# Fitting a minibinder to Immunity protein 22

This site on Immunity protein 22 from Streptomycetaceae posed a mixed chemical problem: aromatic side chains lay among acidic residues and an arginine, many of them on loops. An 86-residue minibinder had to cover greasy surface without stranding charges away from water or a partner.

Target sequence: MGASGWDYVTPYRGSIEATLEALHDEVFQEMYGDGEEYASRAELYEDEEFMGEEGTHSVLDVRWIVESAEPPQPTDYFTVRPLSEARLRHHFGTDRPTVRQYEDAMARAHEAMRTRNRLDADTSLLAEDRMRWTGVHVLLHTDGRPTHVGFFGSSGD

Starting binder: MSSSNLSREELDELVEFIAFALPIGGKSKGLEKLEIEGLDPDMQAVIEALRAIKDMPENREARLKEIRERLRATYERLAAEIAAAQ

Predicted complex (target, then binder):
Amino acid sequence: MGASGWDYVTPYRGSIEATLEALHDEVFQEMYGDGEEYASRAELYEDEEFMGEEGTHSVLDVRWIVESAEPPQPTDYFTVRPLSEARLRHHFGTDRPTVRQYEDAMARAHEAMRTRNRLDADTSLLAEDRMRWTGVHVLLHTDGRPTHVGFFGSSGD
Amino acid sequence: MSSSNLSREELDELVEFIAFALPIGGKSKGLEKLEIEGLDPDMQAVIEALRAIKDMPENREARLKEIRERLRATYERLAAEIAAAQ
């Protein structure tokens, strides 16, 4: 298996940037927290051969947030993009989806992949992951206020 | 005085190679060997900045982010120029 998908729902920290930073720290601790391979996330990222050739196959593989909601271009490896308002309304019926709406859509997308082994661009949230080594973020709401961010994407060839 | 004569496909391949070198910029043998004479001056500057990363470890992540943004701007300009020439 050269490619693998990942997805996360994590508490909003006041900006997408701060939220991704906190998620990176959490995932690093989960994967490397025993200190045997890397003592810190900075050490992981300094292992340029590993990060460039294999990667972690996790959200640690996306490093920069872009503002454009357009599908990724060749320059956009290792970036995380938002969904446009139109794509949010398409998947969730609103530009302010709740955590429950996101989790339900993601569960449907994973079930469809399991049972049909394919993505339907019109109905699957996972189909918004258009390019390996990139991701998508979705700001999630509770009672109309931002409370979480969903991050999903894929790594591999 | 444009020095670029790349096709759109060649531009995309070059940009993709540079983008994948971002995580390994200091250790990329392909990047170090890349012949850049004759490329667009902005593209040369991006490649040179990425080559220099290994000698400038302070603020490495911020520098990589800046290099990526410059690469994207250069790519968009060159892609538009190729499209306009058709």

All structures and effects here came from computation, not experiment. Each round was compared with the parent sequence, meaning the best design so far. Replaced residues belong to the binder, and the residues they touched belong to the target.

## Round 1: asparagine in place of Glu61, alanine in place of Arg68

In binder helix 4, Glu61 formed a salt bridge with Arg63, while Arg68 paired with Asp76 and lay against Trp64 and Thr79. In our computational screen, these replacements were predicted to weaken binding greatly, and both were dropped. No reliable binding arrangement emerged. Shortening both side chains may have removed too much support, but neither could be blamed individually.

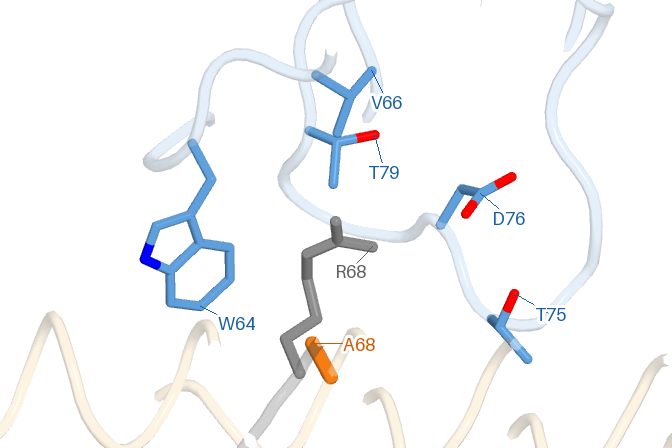
Alanine (orange) in place of Arg68 (gray), with target Trp64, Val66, Thr75, Asp76 and Thr79 in blue. These views use one predicted model apiece and draw its polar contacts as dashes; the text follows the consensus of the predictions, so the two can differ.

## Round 2: methionine in place of Phe20, phenylalanine in place of Glu76

Phe20, in helix 1, touched Tyr77, Phe78 and Trp133; Glu76, in helix 4, had no regular partner. The pair was expected to leave the complex about as stable and was not kept. Met20 reached the same aromatics, suggesting that a flexible hydrophobe could stand in for the ring, and Phe76 met Gln73.

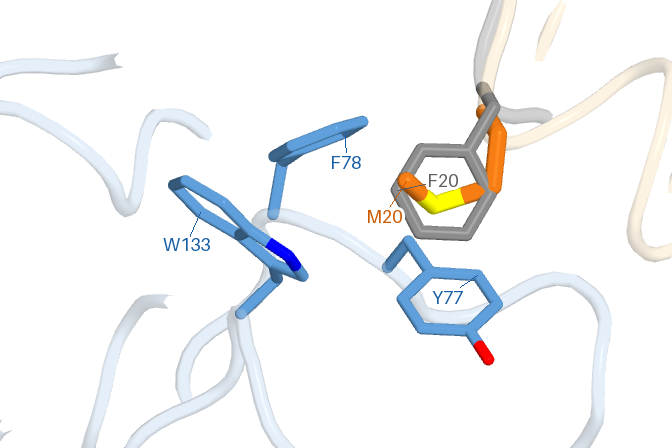
Methionine in place of Phe20, with target Tyr77, Phe78 and Trp133.

## Round 3: isoleucine in place of Glu16

Glu16, in helix 1, leaned on Tyr77 and hydrogen-bonded to it. With isoleucine present, the binder's modelled hold stayed similar, so the parent sequence stood. Ile16 contacted Pro74 and Tyr77, perhaps making up in nonpolar packing for the lost hydrogen bond.

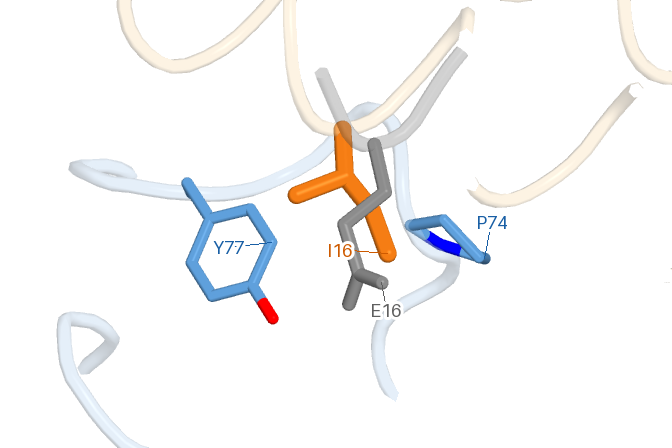
Isoleucine in place of Glu16, with target Pro74 and Tyr77.

## Round 4: tryptophan in place of Tyr75

Tyr75, in helix 4, rested on the target's Pro74 and Thr75. Tryptophan was predicted to strengthen binding and was carried forward. It retained those contacts and reached Gln73, so the broader indole ring probably covered this loop more fully.

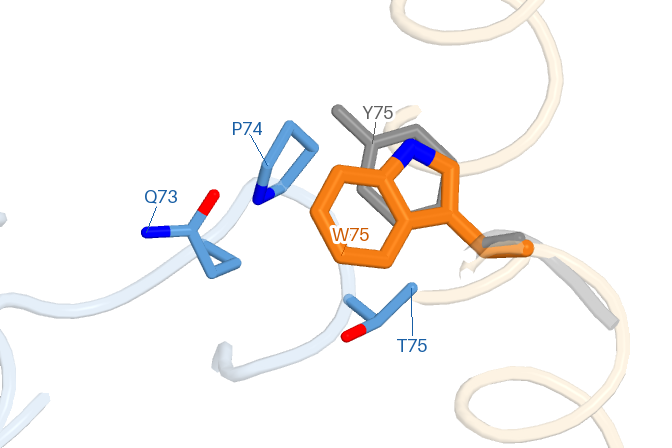
Tryptophan in place of Tyr75, with target Gln73, Pro74 and Thr75.

## Round 5: serine in place of Ala19, lysine in place of Arg72

Ala19, in helix 1, touched Thr75. Arg72, in helix 4, contacted Gln73 and Thr75 and formed a salt bridge with Asp76. Together, the replacements were expected to weaken the complex and were discarded. Ser19 hydrogen-bonded to Pro74's backbone and met Tyr77, Lys72 lost Gln73, and binder Leu71 left Thr75. This round alone could not assign the cost.

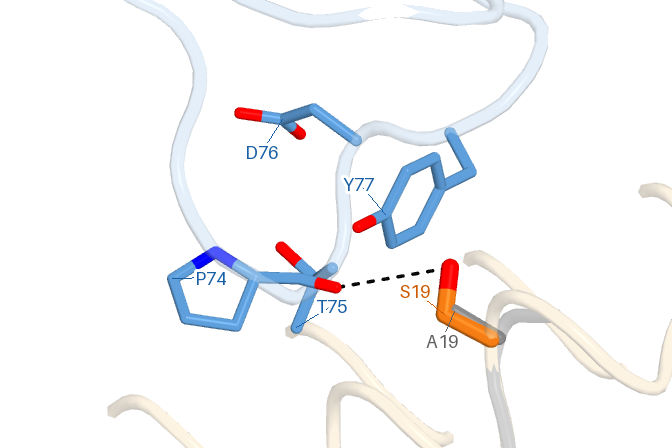
Serine in place of Ala19, with target Pro74, Thr75, Asp76 and Tyr77.

## Round 6: lysine in place of Arg72

Here only Arg72, the partner of Gln73, Thr75 and Asp76, changed. With lysine present, the predicted hold loosened, so arginine stayed. Lysine preserved the salt bridge and the Thr75 contact but again missed Gln73. Charge alone seemed insufficient; arginine's flat guanidinium group may have fitted the loop better than lysine's amine.

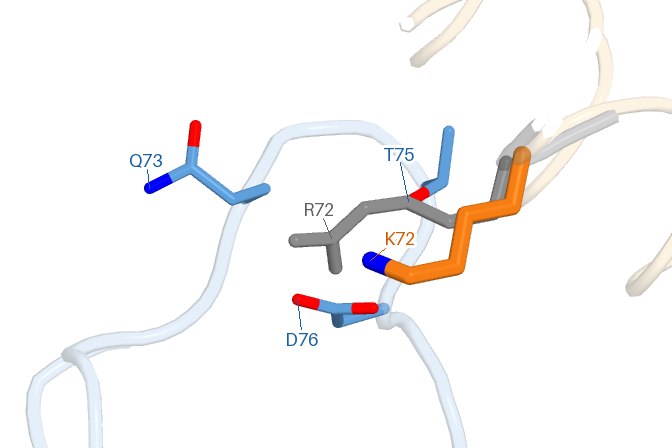
Lysine in place of Arg72, with target Gln73, Thr75 and Asp76.

## Round 7: serine in place of Ala19

Ala19, lying against Thr75, was next replaced by itself. In our screen, serine was predicted to leave binding essentially unchanged and was not adopted. It hydrogen-bonded to the backbones of Thr75 and Tyr77, possibly just repaying the cost of taking its hydroxyl out of water. That pointed to lysine as the liability in round 5.

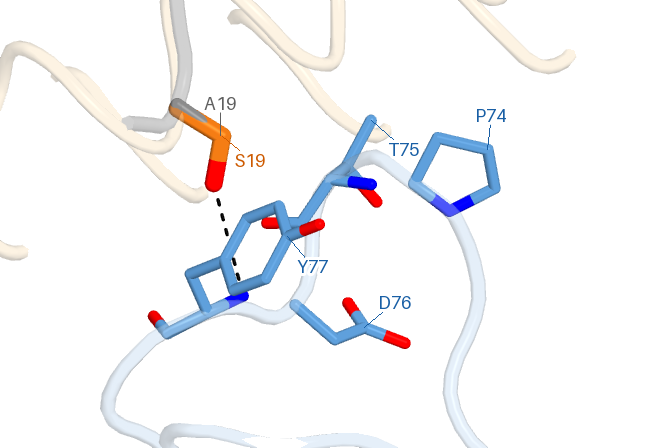
Serine in place of Ala19, with target Pro74, Thr75, Asp76 and Tyr77.

## Round 8: methionine in place of Pro23

Pro23, late in helix 1, touched Met51, Gly52 and Phe78. Methionine was expected to strengthen the complex greatly and joined the parent sequence. Met23 lay against Tyr45, Met51 and Phe78, and its backbone hydrogen-bonded to Arg63.

The binder also shifted: its Ala19 moved from Thr75 to Phe78, and its Phe20 exchanged Tyr77 and Trp133 for Met51 and Gly52. A longer hydrophobic side chain, together with a backbone freed from proline's ring, plausibly let the helix seat better.

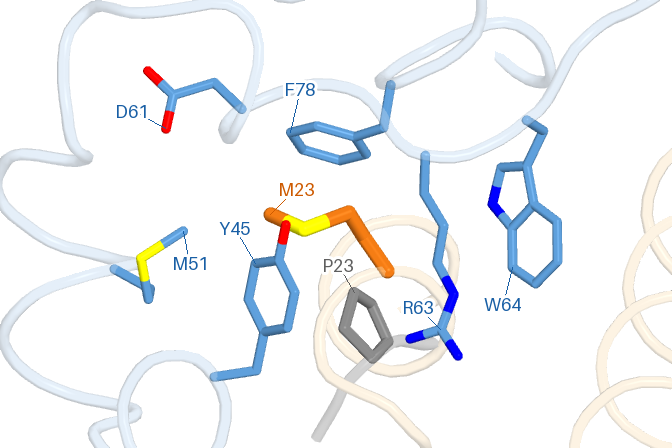
Methionine in place of Pro23, with the old binder laid onto the new pose beside target Tyr45, Met51, Arg63 and Phe78.

## Round 9: leucine in place of Arg68, valine in place of Leu71

In helix 4, Arg68 touched Trp64, paired with Asp76 and hydrogen-bonded to Thr75's backbone; Leu71 only grazed Thr75. With both replacements present, the computed hold was much the same, and neither was kept. Val71 still brushed Thr75, while Leu68 retained only Trp64. Covering that ring may have mattered more at position 68 than the salt bridge.

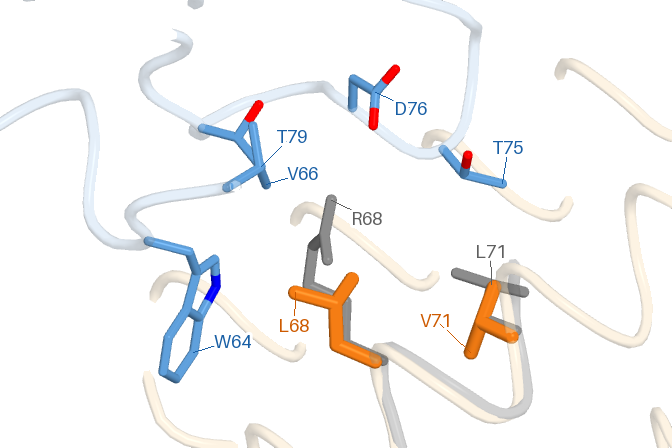
Leucine in place of Arg68 and valine in place of Leu71, with target Trp64, Thr75 and Asp76.

## Round 10: serine in place of Asp12, glutamine in place of Lys65

Asp12, in helix 1, touched Pro74, and Lys65, in helix 4, touched Trp64. The pair was predicted to leave binding about level, so the parent sequence remained. Both new residues kept those partners, suggesting that neither contact needed a charge. Binder Trp75 lost Gln73, so that contact alone probably did not explain round 4.

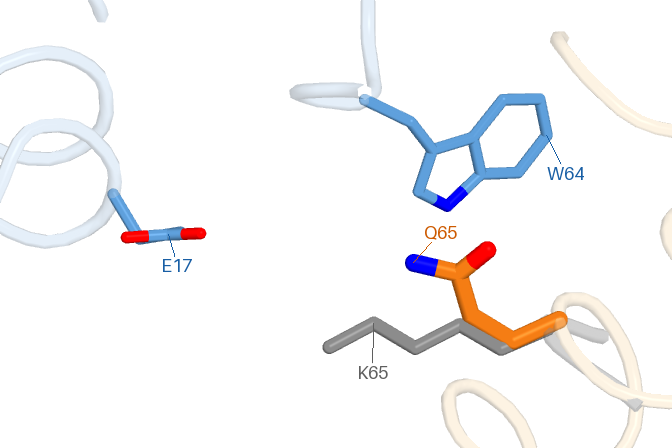
Glutamine in place of Lys65, with target Glu17 and Trp64.

## Round 11: serine in place of Ala19

In the shifted pose, Ala19 faced Phe78. Serine was expected to leave the complex effectively unchanged and was set aside. It touched the same ring, presumably because the two side chains are close in size.

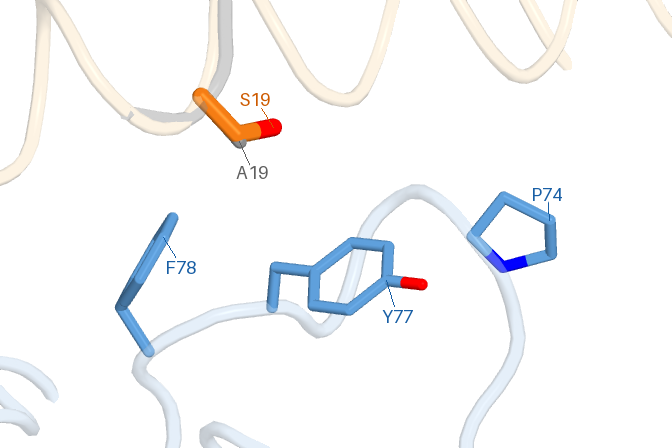
Serine in place of Ala19, with target Pro74, Tyr77 and Phe78.

## Round 12: asparagine in place of Gly25, glutamine in place of Glu61

Gly25, in the loop after helix 1, scarcely reached Arg63; Glu61 formed a salt bridge with that arginine and touched Trp64. With both replacements present, the predicted hold tightened, and both were carried forward.

Asn25 hydrogen-bonded to Glu46 and Arg63, while Gln61 hydrogen-bonded to Arg63 and stayed on Trp64. Nearby, binder Arg60 took over from binder Lys27 in pairing with Glu46, and binder Met23 traded Met51 for packing against Arg63. An amide both donates and accepts hydrogen bonds, which likely suited this patch of opposite charges.

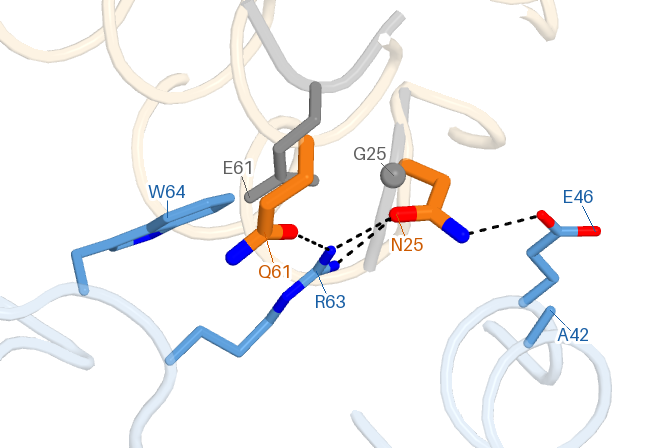
Asparagine in place of Gly25 and glutamine in place of Glu61, with target Ala42, Glu46, Arg63 and Trp64.

## Round 13: leucine in place of Ala19, threonine in place of Arg72

Ala19 touched Phe78, and Arg72 still engaged Gln73, Thr75 and Asp76. Our screen predicted little change in binding, and the pair was not retained. Leu19 spread across Thr75, Tyr77 and Phe78, whereas Thr72 kept only Thr75. Extra packing may have offset the lost salt bridge, though neither replacement was tested alone.

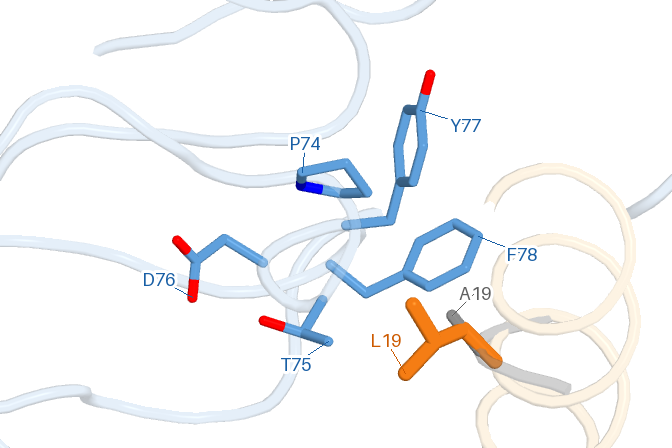
Leucine in place of Ala19, with target Thr75, Tyr77 and Phe78.

## Round 14: serine in place of Ala19, glutamate in place of Gln61

Ala19 rested on Phe78, while Gln61 hydrogen-bonded to Arg63 and touched Trp64. The complex was expected to remain about as strong, so the parent sequence stood. Ser19 kept Phe78, and Glu61 regained its salt bridge and hydrogen-bonded to Trp64. Since serine alone had been neutral, Asn25 looked like the main source of round 12's gain.

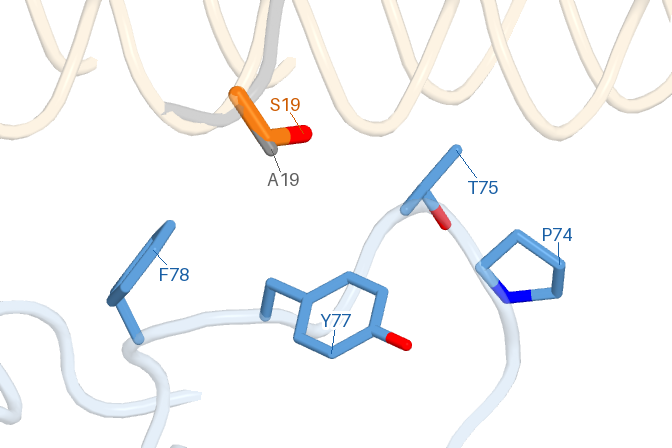
Serine in place of Ala19, with target Pro74, Thr75, Tyr77 and Phe78.

## Round 15: glutamate in place of Asp12

Asp12 sat against Pro74. With the longer acid present, the modelled hold hardly changed, and aspartate stayed. Glu12 also touched Pro74, suggesting a tolerant position. Binder Arg72 and Trp75 both lost Gln73, further evidence that this contact was dispensable.

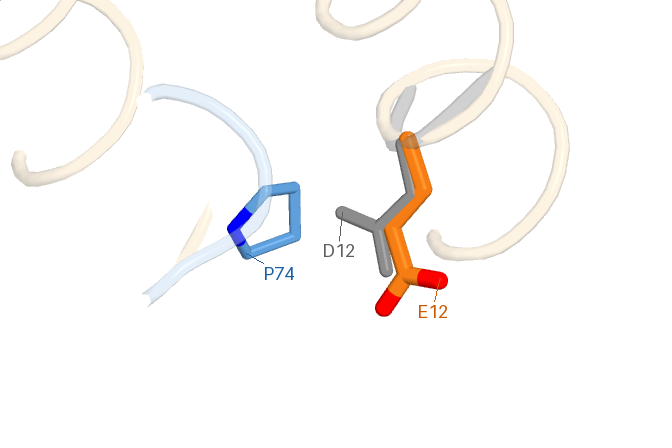
Glutamate in place of Asp12, with target Pro74.

## The design with Met23, Asn25, Gln61 and Trp75

The best design came from round 12 and was predicted to bind far better than the start, with a confidently modelled interface.

Final binder: MSSSNLSREELDELVEFIAFALMINGKSKGLEKLEIEGLDPDMQAVIEALRAIKDMPENRQARLKEIRERLRATWERLAAEIAAAQ

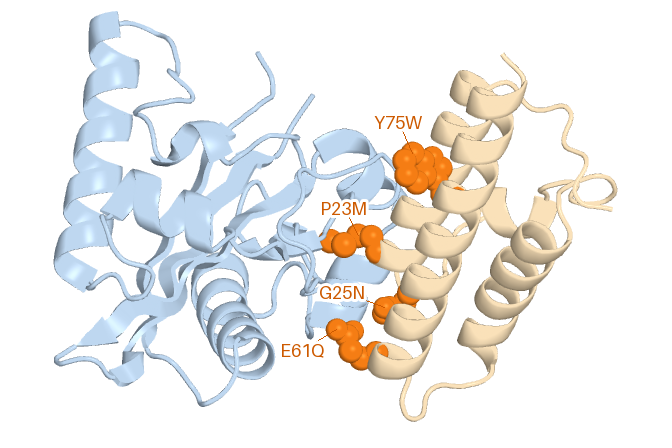
The final complex, with the target pale blue, the binder pale orange and side chains that differ from the start as orange spheres.

## What the predictions favored

The predictions favored methionine at binder position 23, against the target's Tyr45 and Phe78, and tryptophan at 75, over its Pro74 and Thr75. They probably also favored asparagine at 25, linking target Glu46 and Arg63. In support, the binder kept a hydrophobe at 20, glutamine or glutamate at 61 facing Arg63, arginine or leucine at 68 covering Trp64, and arginine at 72 pairing with Asp76.

Binder positions 12, 16, 19 and 65 tolerated the replacements tried, and added hydrogen bonds did not guarantee a gain. The predictions argued against proline at 23, lysine at 72, and shortening 61 and 68 together to asparagine and alanine.